Mutating a minibinder against Rhodoferax thioredoxin

The target is thioredoxin from Rhodoferax.

Target sequence: MPQAIKSIVNSPSLWVACLCADWCGSCRDYQERFEQVGRSFPGAEFVWIDIEDQADLVDPIEVDNFPTLLVLVDQQVRFFGSITPQTETLQRLVQAQLESTAPSTPANPALTALAQRLLAQQA

Starting binder sequence: PRLRIGFESMELFRAARPFRRELRRFIRSVDSDELRVYLRITAYGGYYYFYVIARVGGRERRLYIRSRGDFERVYRRIRRFVEEFLQ

Here is the predicted structure of the unmutated complex.
């Protein structure tokens, strides 16, 4: 196998998923900001997840606030929680993950399973 | 099968959590890949309003429920409605 082909085959190490719902007006407002930030980090995978459309993906995780982020680095959960819907908050979080070499904090099994389902779905 | 639920507010969304879980479990169990169920829940004047559409291909049926908040009774009515629609 040519070395150039072998060295180019990469998956994004950073995934940023936003869990939201279309019926929620603040989610619709935030989606544009989320996508705008994603365009500033083309090496990362930004995924918008509507919890009503993709309930099978999200179950059994309970989401009670929007927006809620799930951040993966090297297929490991680095962050799961609600955030303020500000562009700068997301930018700083993403930039920090790109610069970090710290090990991931172990997630509970349900979050690990969610991460695996997300990665498998997008593959 | 697919279920899509819309809520008027975050408060209603949180309050309906047992109902949401129960209904989703039921719909997931239905042996029909083409079934689509749409539900909107609103609240006004001390009542909750449920607007339900069940659809298979080009066929559809609608159900409207006004309730004082007995979500378990509403769930049973929607379940029966879907079961009858599929017969």
């Amino acid at each position: 196998m040519p070395q150039a082909i072998k060295s180019i085959v990469n998956s994004p190490s950073l995934w940023v998923a936003c869990l939201c719902a279309d019926w929620c007006g603040s989610c619709r407002d935030y989606q544009e900001r989320f996508e705008q930030v994603g365009r500033s980090f083309p090496g990362a995978e930004f995924v918008w997840i509507d919890i009503e459309d993709q309930a099978d993906l999200v179950d059994p995780i309970e989401v009670d606030n929007f927006p809620t982020l799930l951040v993966l680095v090297d297929q490991q959960v680095r962050f799961f929680g609600s955030i303020t819907p500000q562009t700068e908050t997301l930018q700083r979080l993403v930039q920090a993950q790109l610069e970090s070499t710290a090990p991931s904090t172990p997630a509970n099994p349900a979050l690990t399973a969610l991460a695996q389902r997300l990665l498998a779905q997008q593959a | 099968p697919r279920l899509r639920i819309g809520f008027e507010s975050m408060e209603l969304f949180r309050a309906a959590r047992p109902f949401r879980r129960e209904l989703r479990r039921f719909i997931r169990s239905v042996d029909s890949d083409e079934l689509r169920v749409y539900l909107r829940i609103t609240a006004y004047g001390g009542y909750y309003y449920f607007y339900v559409i069940a659809r298979v291909g080009g066929r559809e049926r609608r159900l409207y429920i006004r309730s004082r908040g007995d979500f378990e009774r509403v769930y049973r009515r929607i379940r029966r409605f879907v079961e009858e629609f599929l017969q």

Every structure and outcome here is a computational prediction, and none has been confirmed by experiment.

Round 1 tried G6->R/F13->Y/R77->E on the starting binder. G6, in the first strand, only grazed the target's W23, while F13, in the first helix, packed against the target's W23, I51 and F66. R77, in the second helix, had no lasting contact. The variant likely tied on binding, so the starting design remained the parent, the best design so far and the base for further mutations. R6 lay against W23 and formed a salt bridge with the target's D22, but came close to the target's positively charged R28. Y13 kept the old packing and reached the target's V63 and D64, hydrogen bonding to the V63 backbone. Gains and costs may have cancelled.

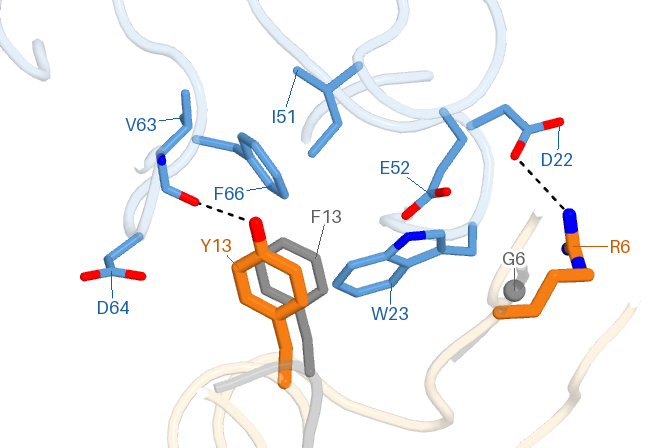
F13->Y and G6->R near the target's D22, W23, I51, V63, D64 and F66, with old side chains gray, new ones orange and target residues blue. The close-ups each come from a single predicted structure, whose polar contacts are dashed; the discussion ignores those that don't recur across predictions.

Round 2 made F7->M/R17->N/R40->N. The binder's F7 packed against the target's W23, which R40, in the second strand, only brushed. R17, in the first helix, formed salt bridges with the target's E62 and D64. The predicted hold on the target was far looser than the parent's. M7 still met W23, but N17 hardly reached the acids, and the binder's I5 lost its backbone hydrogen bond to the target's E52. Any of the mutations could have been responsible.

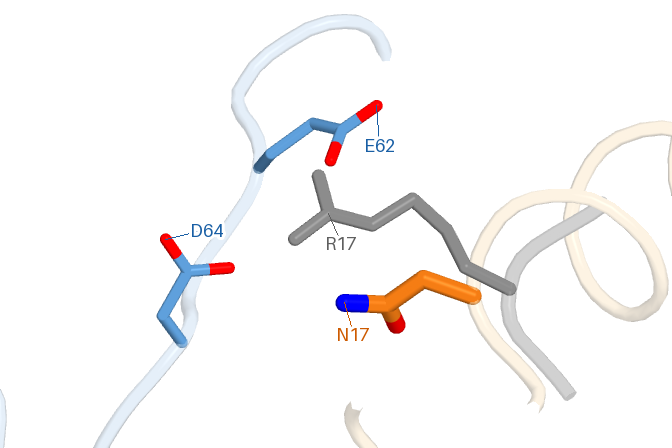
R17->N beside the target's E62 and D64.

Round 3 changed the first helix with F13->I/R14->E/R28->Q. F13 sat in the hydrophobic patch around the target's W23, R14 hydrogen bonded to the target's N65 and D64 backbone, and the binder's R28 paired with the target's D56. Predicted binding was sharply reduced, and the variant could not be placed reliably on the target. Shrinking an aromatic residue while removing positive charge opposite an acidic surface may have cost too much.

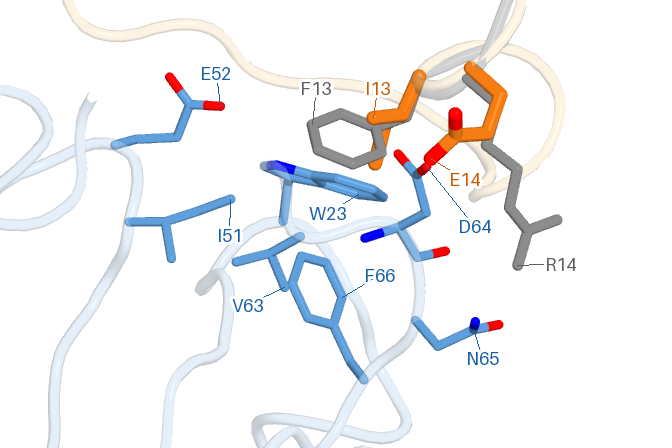
F13->I and R14->E, laid onto the parent's pose, near the target's W23, I51, D64, N65 and F66.

Round 4 tried R2->Q/R4->K/I5->V in the first strand. R2 had no stable contact, R4 formed salt bridges with the target's D22, D50 and D53, and I5 made the backbone hydrogen bond to E52. Grafting these onto the parent improved its predicted grip, and the variant became the new parent. K4 kept only the bridge to D53, and V5 preserved the backbone bond. In the helix, R17 gained a hydrogen bond to the target's V63 backbone, R20 paired with the target's E52, and R28 with its D59. The altered strand may have let the helix settle better, though no single mutation can take the credit.

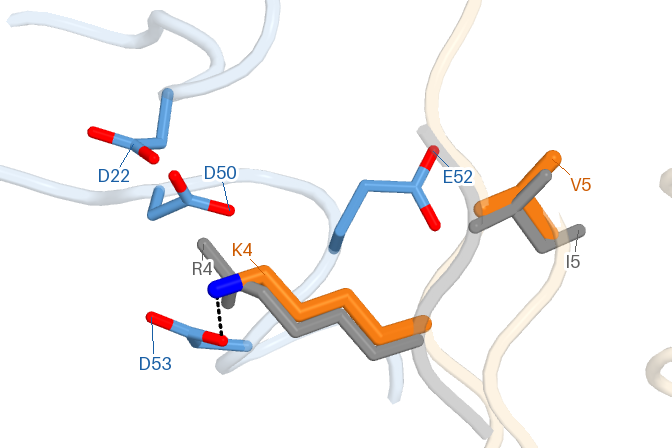
R4->K and I5->V with the target's D22, D50, E52 and D53.

Round 5 made V5->R/F7->Y/R17->Q. V5 held the backbone bond to the target's E52, F7 rested on W23, and R17 engaged the target's loop from E62 to D64. With these in the sequence, expected affinity was much lower, and no dependable pose emerged. Replacing a strand-favoring valine with a long, charged residue could have disturbed the strand, but the other mutations may also have contributed.

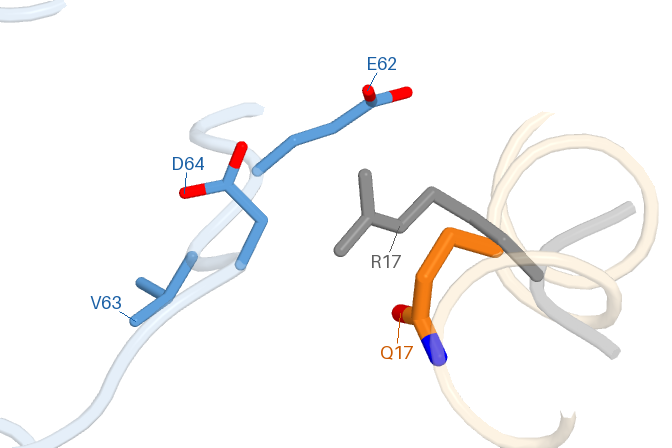
R17->Q by the target's E62, V63 and D64.

Round 6 tested G6->R alone, replacing the glycine that skimmed the target's W23. In the model, this binder underperformed the parent. R6 again packed on W23 and paired with D22, and again sat near the target's R28. The binder's R17 and R20 also lost the bonds they had gained in round 4. Charge repulsion or a shift in the fit may have outweighed an attractive new salt bridge.

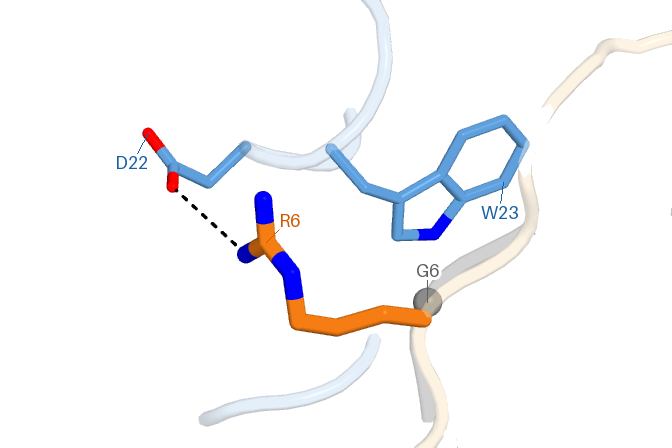
G6->R next to the target's D22 and W23.

Round 7 combined G6->I/F13->T/R28->H. G6 lay at the edge of the target's W23, F13 covered W23, I51 and F66, and the binder's R28 bridged to D56 and D59. Against the parent, the variant likely lost on binding by a wide margin, and its position on the target was uncertain. Threonine offers much less nonpolar surface than phenylalanine, and histidine is mostly uncharged at neutral pH, so both the packing and the charge pairing may have suffered.

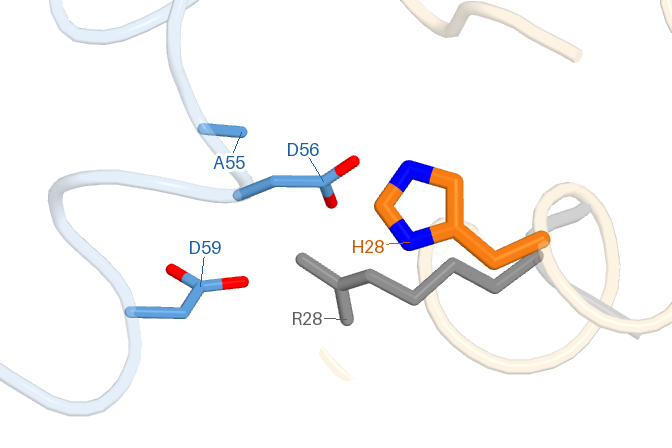
R28->H, laid onto the parent's pose, with the target's A55, D56 and D59.

Round 8 tried L3->M/R28->Y/R40->H. The binder's L3 and R40 made only glancing contact with the target's E52 and W23, respectively, while its R28 paired with D56 and D59. Judged against the parent, the modelled hold was much looser. M3 stayed as peripheral as the leucine, and neither Y28 nor H40 kept a stable contact. The missing salt bridges at position 28 were the most plausible cause.

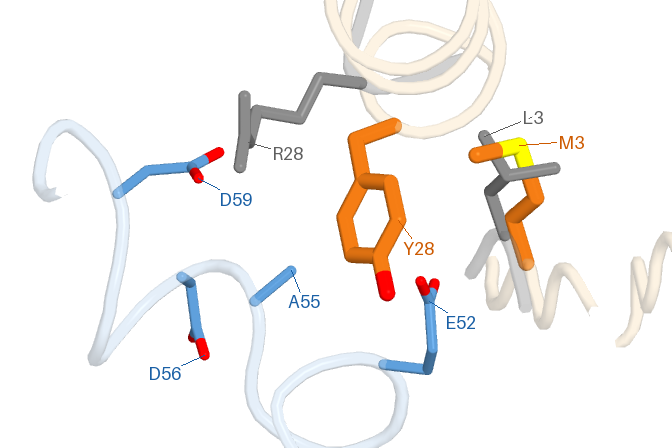
R28->Y and L3->M near the target's E52, A55, D56 and D59.

Round 9 made K4->D/V5->L/R28->Y. K4 had paired with the target's D53, V5 had bonded to E52, and the binder's R28 had reached D56 and D59. Following these mutations, computed binding fell steeply, leaving no trustworthy pose. An aspartate at position 4 would be expected to repel D53, adding to the loss of positive charge at position 28.

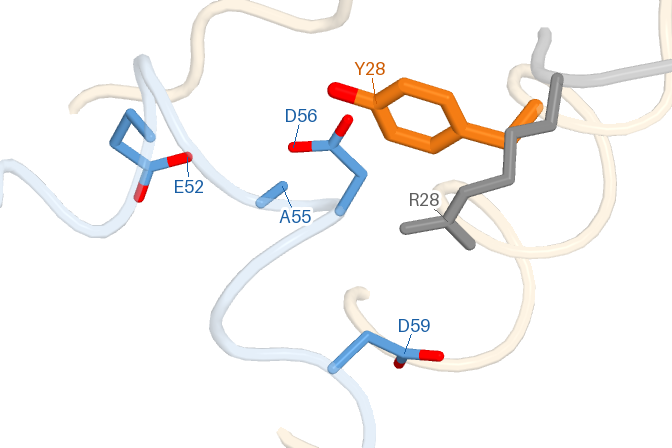
R28->Y with the target's E52, A55, D56 and D59.

Round 10 tried V5->I/R17->Q/R25->E. V5 made its backbone bond to the target's E52, R17 engaged E62, V63 and D64, and R25, in the first helix, had no regular partner. Together they left the predicted grip about unchanged, and the parent was kept. I5 only brushed the target, Q17 gave up the salt bridges, and the binder's R14 lost its hydrogen bond to N65. The contacts did not explain the tie, but it suggested that the charge at position 17 was dispensable.

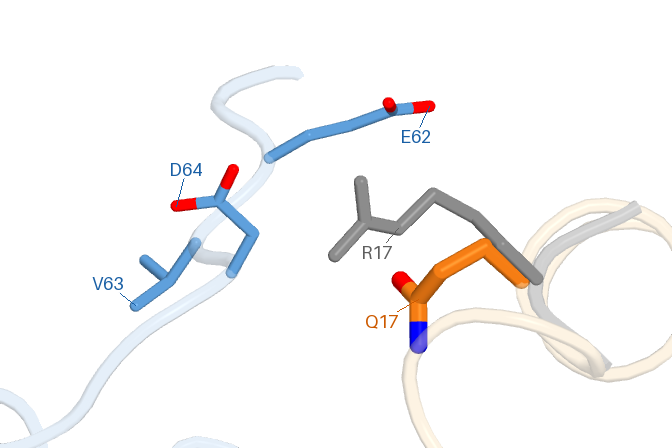
R17->Q facing the target's E62, V63 and D64.

Round 11 made the single mutation S9->N, at a binder loop residue that just reached the target's W23. Expected affinity was essentially unchanged, and the parent stayed. N9 touched W23 just as lightly, as might be expected when one small polar residue replaces another at the rim of an interface.

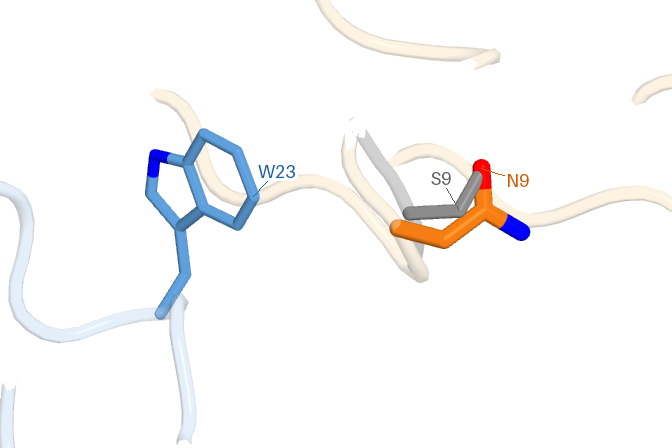
S9->N near the target's W23.

Round 12 combined F7->L/S9->R/R17->P. F7 packed against the target's W23, S9 grazed it, and R17 held the loop from E62 to D64. With these in place, the binder was predicted to fall far short of the parent, and it found no convincing placement. Proline lacks the backbone NH that a helix needs, so P17 may have distorted the main binding helix. Losing the aromatic ring at position 7 could also have mattered.

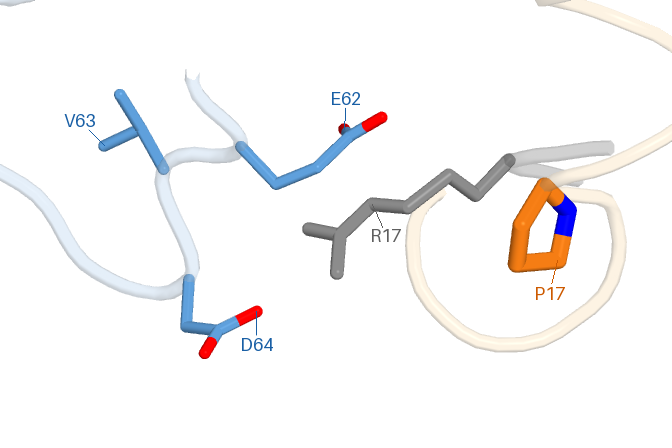
R17->P, laid onto the parent's pose, by the target's E62, V63 and D64.

Round 13 tested R17->L alone. The arginine had formed salt bridges with the target's E62 and D64 and a hydrogen bond to the V63 backbone. Against the parent, the mutation likely won on binding, and it was carried forward. L17 packed against D64, and the binder's F13, a helical turn away, extended its packing to V63 and D64. The binder's R24 switched from the target's E52 to D56. Exposed salt bridges often contribute little because water competes for the charges, and a compact, helix-friendly leucine may have let the target's loop fit more closely around F13.

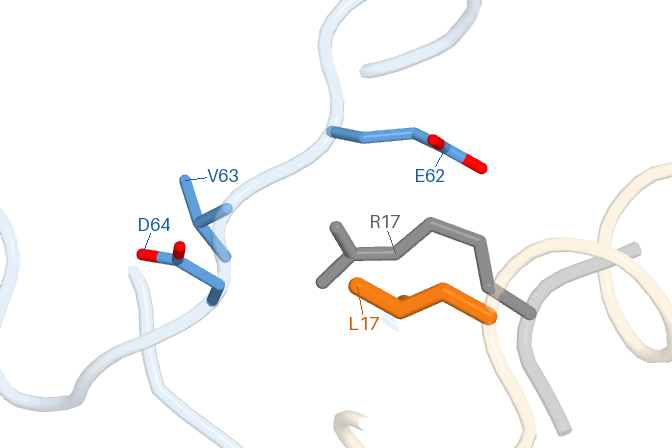
R17->L with the target's E62, V63 and D64.

Round 14 made K4->Y in the new parent, where the lysine lay against the target's E52 and paired with D53. The variant's predicted hold was far looser. Y4 scarcely reached D53, the neighboring V5 lost its backbone bond to E52, and the binder's R24 lost its bridge to D56. A flexible, positive side chain seemed to suit this acidic loop much better than a neutral ring, perhaps also helping to keep the strand in place.

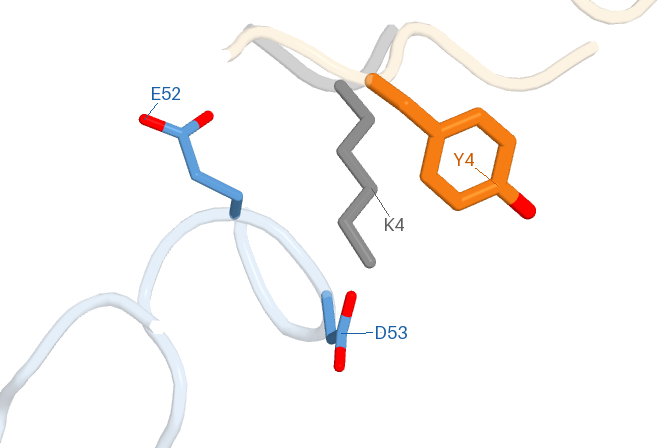
K4->Y beside the target's E52 and D53.

Round 15 tried V5->I/G6->S/Y64->V. V5 bonded to the target's E52, G6 skimmed W23, and the binder's Y64, in the fourth strand, had no persistent contact. Modelled binding was reduced. I5 kept the backbone bond and S6 packed on W23, but the binder's R20 moved from E52 to E62, and R24 let go of D56. As in round 6, added contact at position 6 brought no net gain, although the other mutations could also explain the drop.

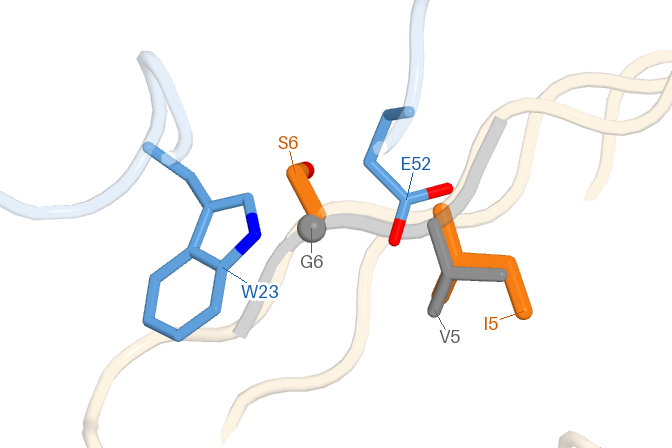
V5->I and G6->S near the target's W23 and E52.

Round 16 made R28->E alone, at the binder arginine that paired with the target's D56 and D59. This greatly loosened the parent's computed grip. E28 put a negative charge close to D59, and the binder's R24 again lost D56. Attraction had presumably turned into repulsion, which agreed with the large predicted losses in every earlier variant that replaced this arginine.

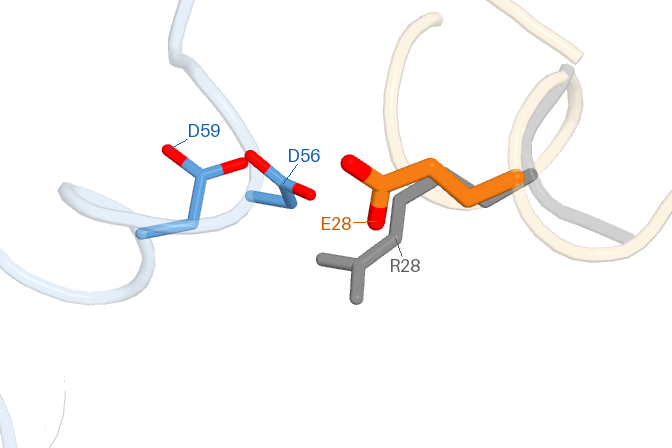
R28->E facing the target's D56 and D59.

Round 17 changed the first helix with R14->I/R21->L/R24->H. R14 hydrogen bonded to the target's N65 and D64 backbone, R21 paired with E62, and R24 packed on A55 while bridging to D56 and D59. Predicted affinity was much lower, with no reliable pose. Removing these arginines together probably stripped away too much of the helix's polar attachment, though their individual importance remained unknown.

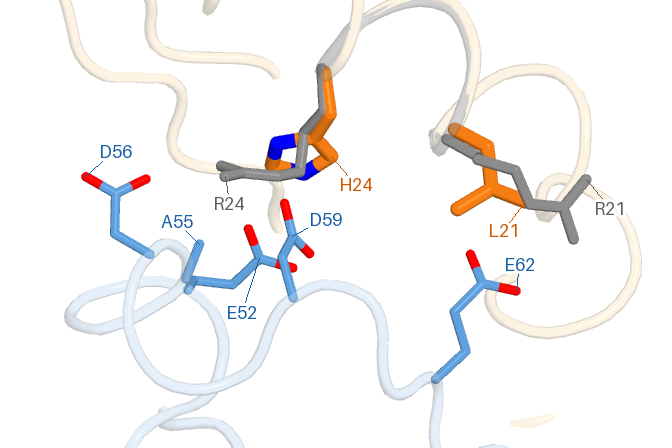
R24->H and R21->L, laid onto the parent's pose, near the target's A55, D56, D59 and E62.

The best design overall came from round 13 and carried R2->Q/R4->K/I5->V/R17->L. It was predicted to bind far better than the starting design, with a confidently modelled interface.

Final binder sequence: PQLKVGFESMELFRAALPFRRELRRFIRSVDSDELRVYLRITAYGGYYYFYVIARVGGRERRLYIRSRGDFERVYRRIRRFVEEFLQ

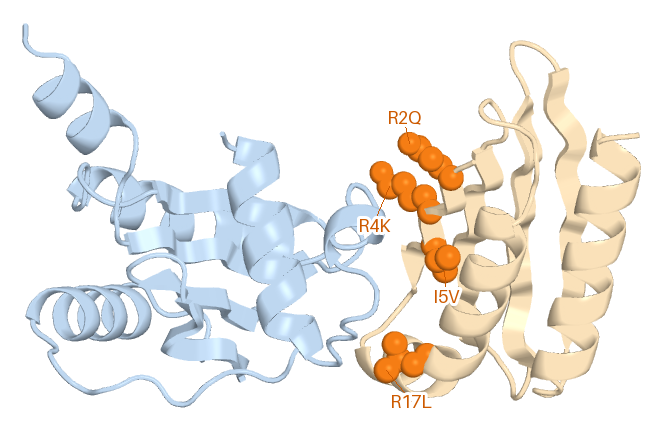
The whole final complex, with the target pale blue, the binder pale orange and the side chains that differ from the start as orange spheres.

For this target, the predictions favor a hydrophobic cluster supported by positive charge. The binder's F7, M10 and F13 cover the target's W23, with M10 and F13 also reaching F66, and F13 reaching I51. Every variant that removed the aromatic ring at position 7 or 13 fared badly, though always alongside other mutations. Next to this cluster, leucine at binder position 17 is preferred to arginine, despite the acids nearby.

The clearest needs for positive charge are at binder position 4, facing the target's D53, and position 28, facing D56 and D59. The binder's R20, R21 and R24 add salt bridges along the same acidic surface, R14 hydrogen bonds to D64 and N65, and V5 supplies a backbone bond to E52. The predictions favor keeping glycine at binder position 6, and they argue against acidic or aromatic residues at 4 and 28, proline in the binding helix, and removing several of that helix's arginines at once.